# A Nanobody at the Surface of a Bacterial Thioesterase

The site on this bacterial thioesterase posed a problem of mixed chemistry. Its loops offered mostly nonpolar side chains, including isoleucine, proline and methionine, while neighboring helices presented a glutamate and a tyrosine. A binder had to cover an uneven, oily surface while accommodating these polar groups.

Target sequence: MKEKQKSFEVKIKVPFFDLDPMQIVWHANYLNYFEIARAALFEHNGIDLYSFFEKYQLIFPIIKTSTKHVLPLRHNDEIICKATLVDAYVKLIVDFEIRKVTDGKICTRGRTEQVAVKIPGMEMLFSMPEEVRRAFGF

Starting nanobody: EVQLVESGGGQVETGGSLRLSCQASGSTSGIVLTAWFRQRPGKEREFVATIDNYVGRPTYGSSVKGRFTISRDNAKSTVYLQMNSLKPEDTAVYYCYAMLFGGKSWGQGTQVTVSS

This is the structural model for those sequences.
Amino acid sequence: MKEKQKSFEVKIKVPFFDLDPMQIVWHANYLNYFEIARAALFEHNGIDLYSFFEKYQLIFPIIKTSTKHVLPLRHNDEIICKATLVDAYVKLIVDFEIRKVTDGKICTRGRTEQVAVKIPGMEMLFSMPEEVRRAFGF
Amino acid sequence: EVQLVESGGGQVETGGSLRLSCQASGSTSGIVLTAWFRQRPGKEREFVATIDNYVGRPTYGSSVKGRFTISRDNAKSTVYLQMNSLKPEDTAVYYCYAMLFGGKSWGQGTQVTVSS
């Protein structure tokens, strides 16, 4: 049985379409980089959130996002986005760190918080169901 | 407080298409996700699709997956449901739903009728 990894890194090349008129990455596109890294972390651990919808009628909307930007990203920058699963008891809490490949400097730190919602009733659950928590190795 | 107004309902033949719109107003920045539900004649309200307010990730009910597409236009505070390959069993009142942290909002509904 493979040990669950709490962190995973993905390499991303900043495309032209992510840039604002000043030729730096538009802040909303950082959320897309976070999404790529989170999906890769989950996939690496054999976790497919859509399967929880099919099996348990659960979805996991993000209810809180925070970011702190230190350095801008520009066209053709290559970055490493590291996703770290911090908690899965009450919420899925994932931390993010973006750094440039060329010099390793940290450009952005972020966090997302997801809750479990049961469909069709659309109730936010007070904690992660046991099957979800165990799947994440908590 | 969020108010939702649906539009785009109507009558269409089997195999046809319609696009529903759900325009949100009020404190829309607090919306966590937007969803479509429907109530078919004689049935309970059922889930159709949802789209999150983060990166726009959709989730679809099994009866509509592959035929319906949910999307949003943040500039207009509007969520769309593109309904293709419509069948008579898609005849229903379609309701827009918004989940907020600590609250929820329903639209008044829009009728979709699919004729044979």

All structures and effects on binding described here came from computation, not experiment. Residues are numbered sequentially along each chain, rather than by an antibody convention. Every substitution was in the nanobody, and each variant was built from and compared with the best design so far.

## Variant 1

Leu33→Ile in CDR1 with Tyr54→Asn in CDR2 ranked lower than the starting design. Ile33 still packed on target Pro61 and Met122. Tyr54 had touched target Leu31, Ile62, Thr65 and Thr112 and hydrogen-bonded to the Leu31 backbone; the smaller asparagine only touched Ile62 and hydrogen-bonded to Thr65. Either substitution could have been responsible.

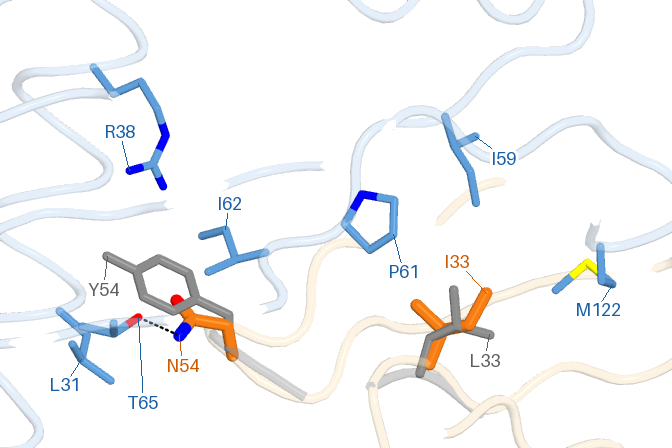
Tyr54→Asn and Leu33→Ile near target Leu31, Pro61, Ile62, Thr65 and Met122, with old side chains gray, new ones orange and target residues blue. In every panel, a dashed line is a polar contact in that particular model; some don't hold up in repeat predictions, and the text doesn't count them.

## Variant 2

Three CDR2 substitutions, Tyr54→Asn, Val55→Ile and Arg57→Tyr, proved far inferior by the score. No reliable binding geometry emerged. Arg57 had formed a salt bridge with target Glu35, which neutral tyrosine could not reproduce, though the neighboring changes may also have mattered.

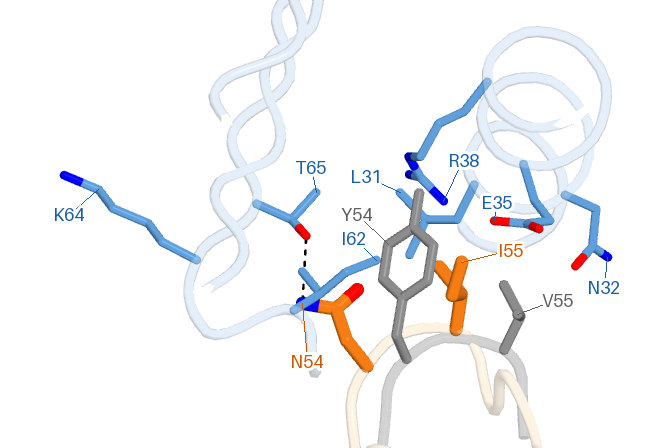
Tyr54→Asn and Val55→Ile near target Leu31, Glu35, Ile62 and Thr65.

## Variant 3

Pairing Val55→Gly with Met99→Leu in CDR3 ranked far lower, and the complex could not be modelled confidently. Val55 had rested on target Leu31 and Glu35, and Met99 on target Val117, Met122 and Met124. Branched leucine may have fitted that patch less readily than flexible methionine.

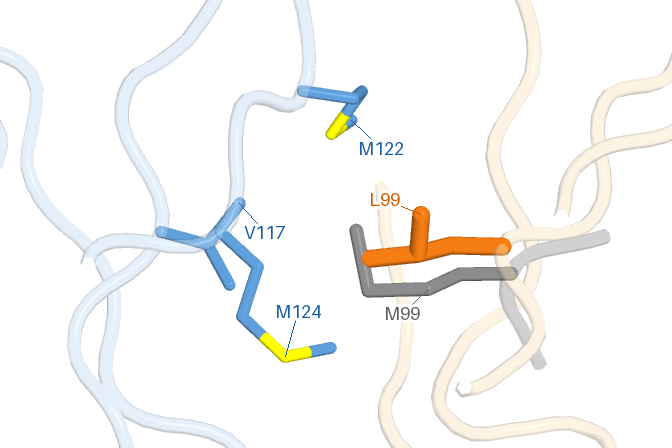
Met99→Leu near target Val117, Met122 and Met124.

## Variant 4

With Leu33→Asp and Arg57→Lys, the design was markedly inferior. Its placement was uncertain. Aspartate introduced a charge where leucine had covered nonpolar target Pro61 and Met122, a plausible penalty. Lysine preserved the positive charge, but lacked arginine's ability to engage target Glu35 through paired hydrogen bonds.

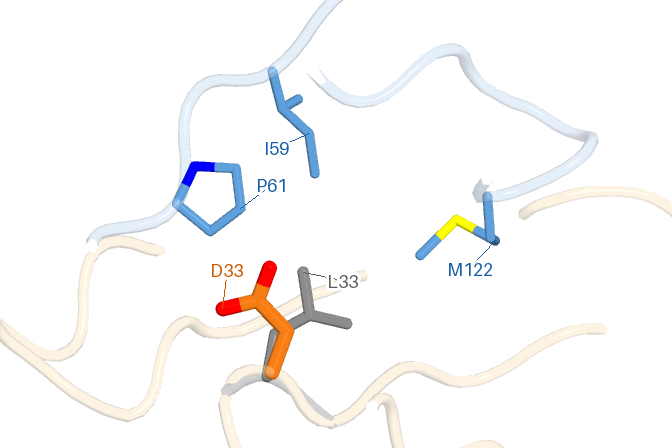
Leu33→Asp near target Ile59, Pro61 and Met122, with the variant laid onto the earlier design's pose.

## Variant 5

Ala35→Ser in CDR1, Tyr54→Phe and Arg57→Ile together ranked much lower. No dependable complex was predicted. Ala35 had only grazed target Met122, so the more conspicuous losses were the hydroxyl of Tyr54 and the charge that had paired with target Glu35.

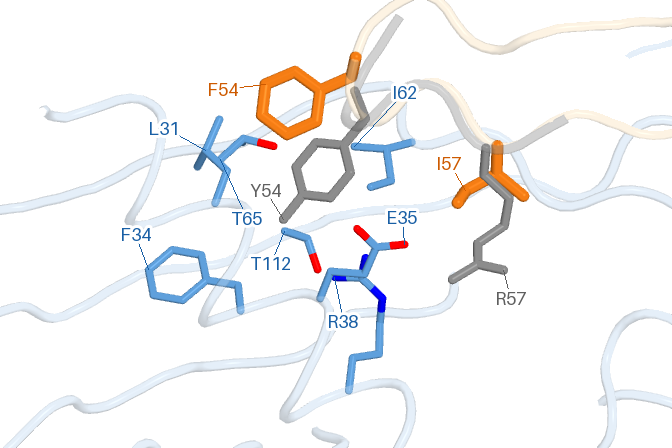
Tyr54→Phe and Arg57→Ile near target Leu31, Glu35, Ile62 and Thr65.

## Variant 6

Leu33→Ala plus Tyr54→Ile was far inferior by the score. The nanobody's orientation was unresolved. Both side chains had shrunk, and alanine may have been too short to cover target Pro61 and Met122.

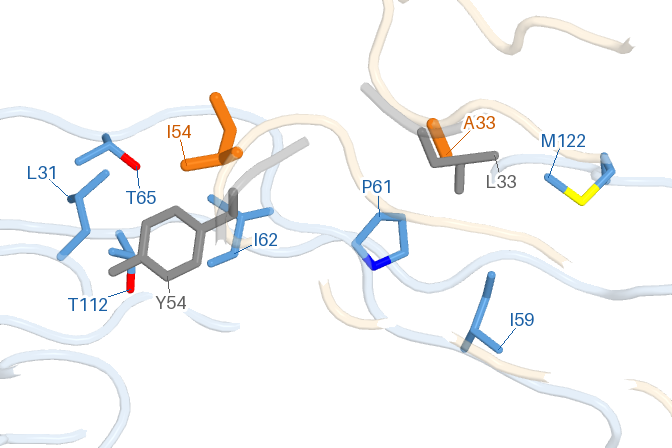
Tyr54→Ile and Leu33→Ala near target Leu31, Pro61, Ile62 and Met122.

## Variant 7

Tyr54→Ile with Tyr97→Asn in CDR3 ranked about level and was not retained. Ile54 exchanged tyrosine's contacts for packing on target Ile62 and Ile63, while Asn97 still touched target Met122. Binder Leu33 additionally reached target Ile59 and Val117, and binder Ala35 settled against Met122, although Val55 left target Glu35. Tyrosine thus appeared dispensable at position 54, casting suspicion on Ala33 in the preceding variant.

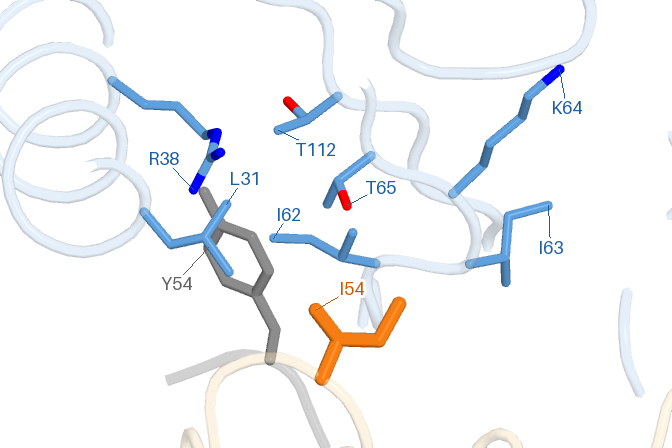
Tyr54→Ile near target Leu31, Ile62, Ile63 and Thr65.

## Variant 8

Combining Val32→Ile in CDR1 with Tyr54→Ile gave an inferior design. Ile32 kept valine's contacts with target Pro61 and Ile63, but Ile54 touched only target Ile62, which binder Val55 also reached. Binder Met99 and Phe101 both lost target Met124, perhaps contributing to the decline.

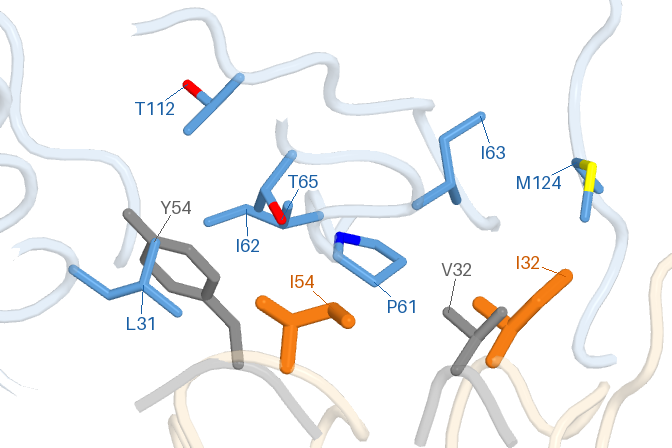
Tyr54→Ile and Val32→Ile near target Pro61, Ile62, Ile63 and Met124.

## Variant 9

Val32→Ile with Asp52→Glu in CDR2 ranked higher and became the best design so far. Ile32 again covered target Pro61 and Ile63. Asp52 had made no persistent contact, whereas glutamate, longer by one methylene, packed on Pro61. Binder Tyr54 gained Ile63 but lost target Thr112 and its hydrogen bond to Leu31, and Val55 left target Glu35. The longer reach at position 52 plausibly helped, but was never tested alone.

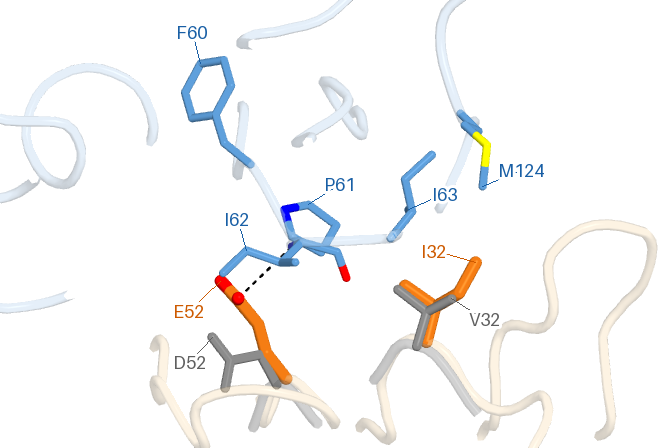
Val32→Ile and Asp52→Glu near target Phe60, Pro61 and Ile63.

## Variant 10

Tyr54→Val and Pro58→Thr, both in CDR2, were superior by the score and were carried forward. Valine touched only target Ile62, where tyrosine had also met Ile63 and Thr65, and binder Val55 regained target Glu35. Neither residue at position 58 made steady contact. These contacts did not readily explain the gain; removing proline may have relaxed the loop.

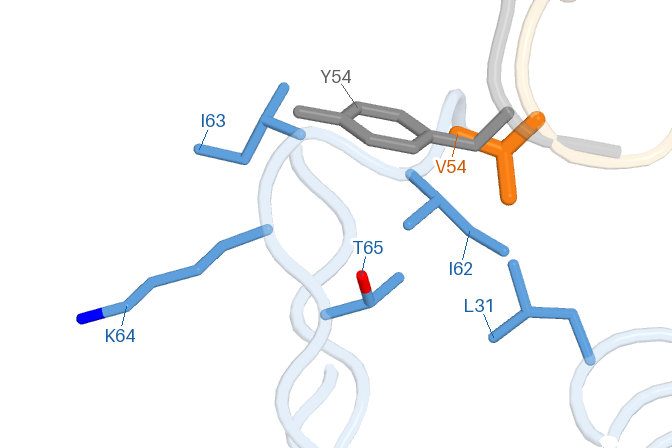
Tyr54→Val near target Ile62, Ile63 and Thr65.

## Variant 11

The set Thr50→Met, Thr59→Leu and Met99→Val ranked far lower. It yielded no trustworthy model of the complex. In CDR2, Thr50 had brushed target Ile59, and Thr59 had packed on target Phe53 and Ile59, so larger residues may have crowded that region. Valine also lacked the length with which Met99 had reached target Val117 and Met122.

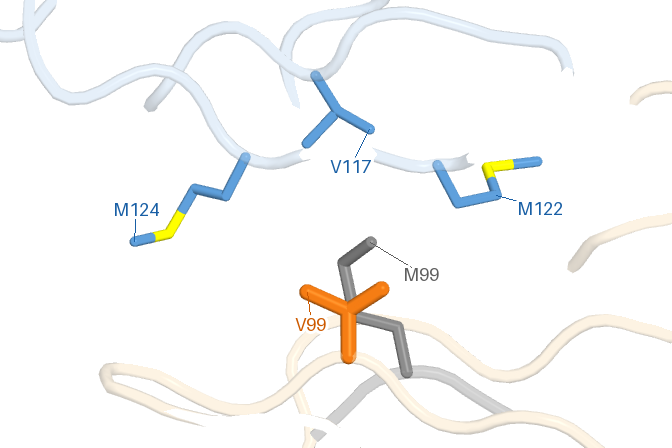
Met99→Val near target Val117, Met122 and Met124.

## Variant 12

Glu52→Phe with Val55→Ile ranked lower. Yet Phe52 extended its packing from target Pro61 to Ile59 and Phe60, and Ile55 added target Leu31 to Glu35 and Ile62. Binder Arg57 was also no longer near the like-charged target Arg38. These apparent gains left the decline unexplained.

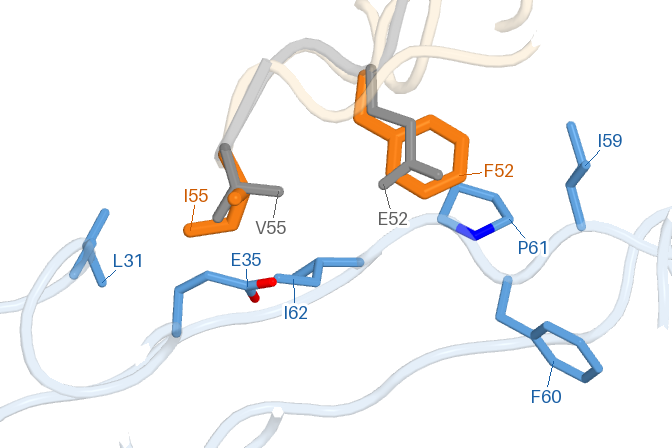
Glu52→Phe and Val55→Ile near target Leu31, Glu35, Ile59, Phe60 and Pro61.

## Variant 13

Thr59→Ala and Phe101→Tyr in CDR3 left the ranking essentially unchanged and were not kept. Ala59 retained target Phe53 but lost Ile59, while Tyr101 preserved the packing on target Ile63 and Met124. Binder Arg57 gained a hydrogen bond to the target Phe60 backbone, and binder Lys65 stopped packing on target Tyr50. Gains and losses may have cancelled.

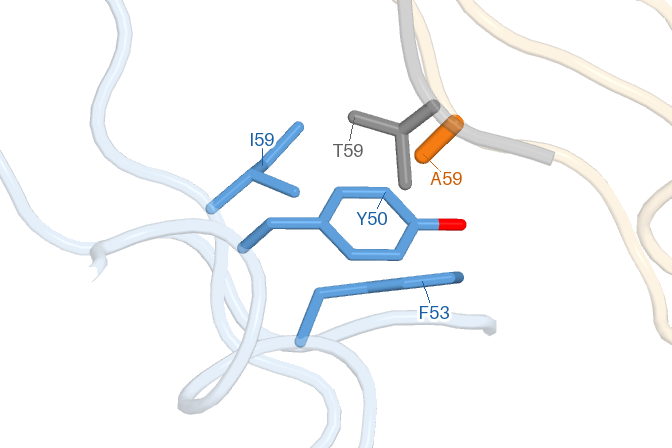
Thr59→Ala near target Tyr50, Phe53 and Ile59.

## Variant 14

Val55→Gly, with Phe101→Asp and Lys104→Glu in CDR3, produced a superior design, and all three were retained. Position 55 gave up target Glu35 and Ile62, position 101 gave up target Ile63 and Met124, and position 104 still had no steady partner. Binder Arg57 no longer lay near target Arg38, possibly easing repulsion, although that had not sufficed in variant 12. Loop flexibility or added negative charge may have contributed. Glycine's acceptance here suggested that Leu99 had been the liability in variant 3.

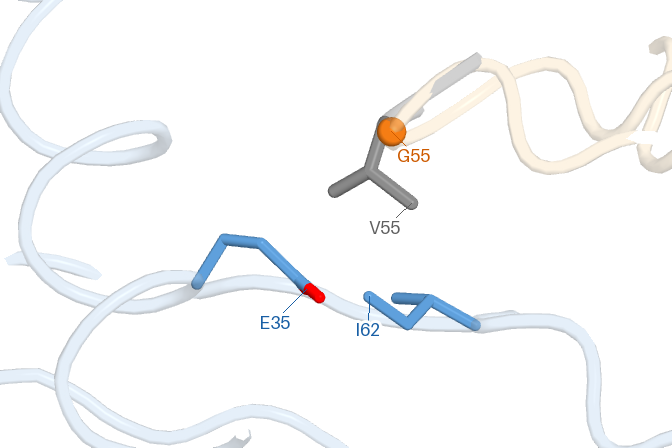
Val55→Gly near target Glu35 and Ile62.

## Variant 15

Leu33→Pro, Val54→Leu and Arg57→Tyr ranked far lower. No convincing arrangement was found. Proline could have distorted CDR1 beside target Pro61 and Met122, leucine added bulk at target Ile62, and tyrosine removed the charge facing target Glu35.

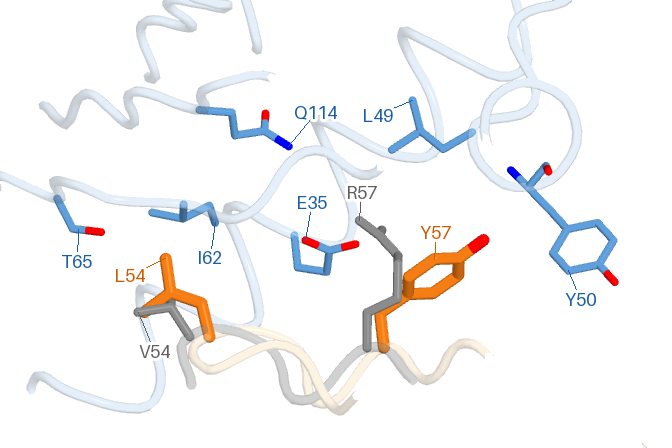
Arg57→Tyr and Val54→Leu near target Glu35, Tyr50 and Ile62, with the variant laid onto the earlier design's pose.

## The resulting design

Variant 14 was the best overall, ranking far above the start with a confidently predicted interface. It carried Val32→Ile, Asp52→Glu, Tyr54→Val, Val55→Gly, Pro58→Thr, Phe101→Asp and Lys104→Glu.

Final nanobody: EVQLVESGGGQVETGGSLRLSCQASGSTSGIILTAWFRQRPGKEREFVATIENVGGRTTYGSSVKGRFTISRDNAKSTVYLQMNSLKPEDTAVYYCYAMLDGGESWGQGTQVTVSS

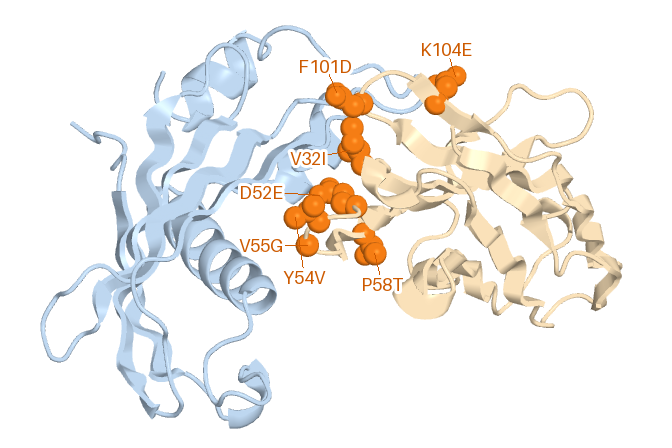
The final complex, with the target pale blue, the binder pale orange and side chains that differ from the start as orange spheres.

## What the site favored

The predictions favored nonpolar coverage of the target's loops. Binder Ile32 and Leu33 met target Pro61, with Ile32 extending to Ile63 and Leu33 to Met122. Binder Met99 spanned target Val117, Met122 and Met124, supported by Tyr97 on Met122. Two framework aromatics contributed: Phe37 on target Pro120 and Met122, and Phe47 on target Phe53 and Ile119.

In CDR2, the preferred arrangement placed Glu52 against target Pro61, a compact Val54 against Ile62, and a small residue at position 59 against target Phe53. Polar anchors came from binder Arg57, salt-bridged to target Glu35, and framework Lys65, hydrogen-bonded to target Tyr50.

Every variant replacing Arg57 or Met99, or putting alanine, aspartate or proline in place of Leu33, ranked far lower. Although none of these substitutions was isolated, the predictions argued for avoiding them. They also gave little support to adding bulk in CDR2 simply to make more contacts.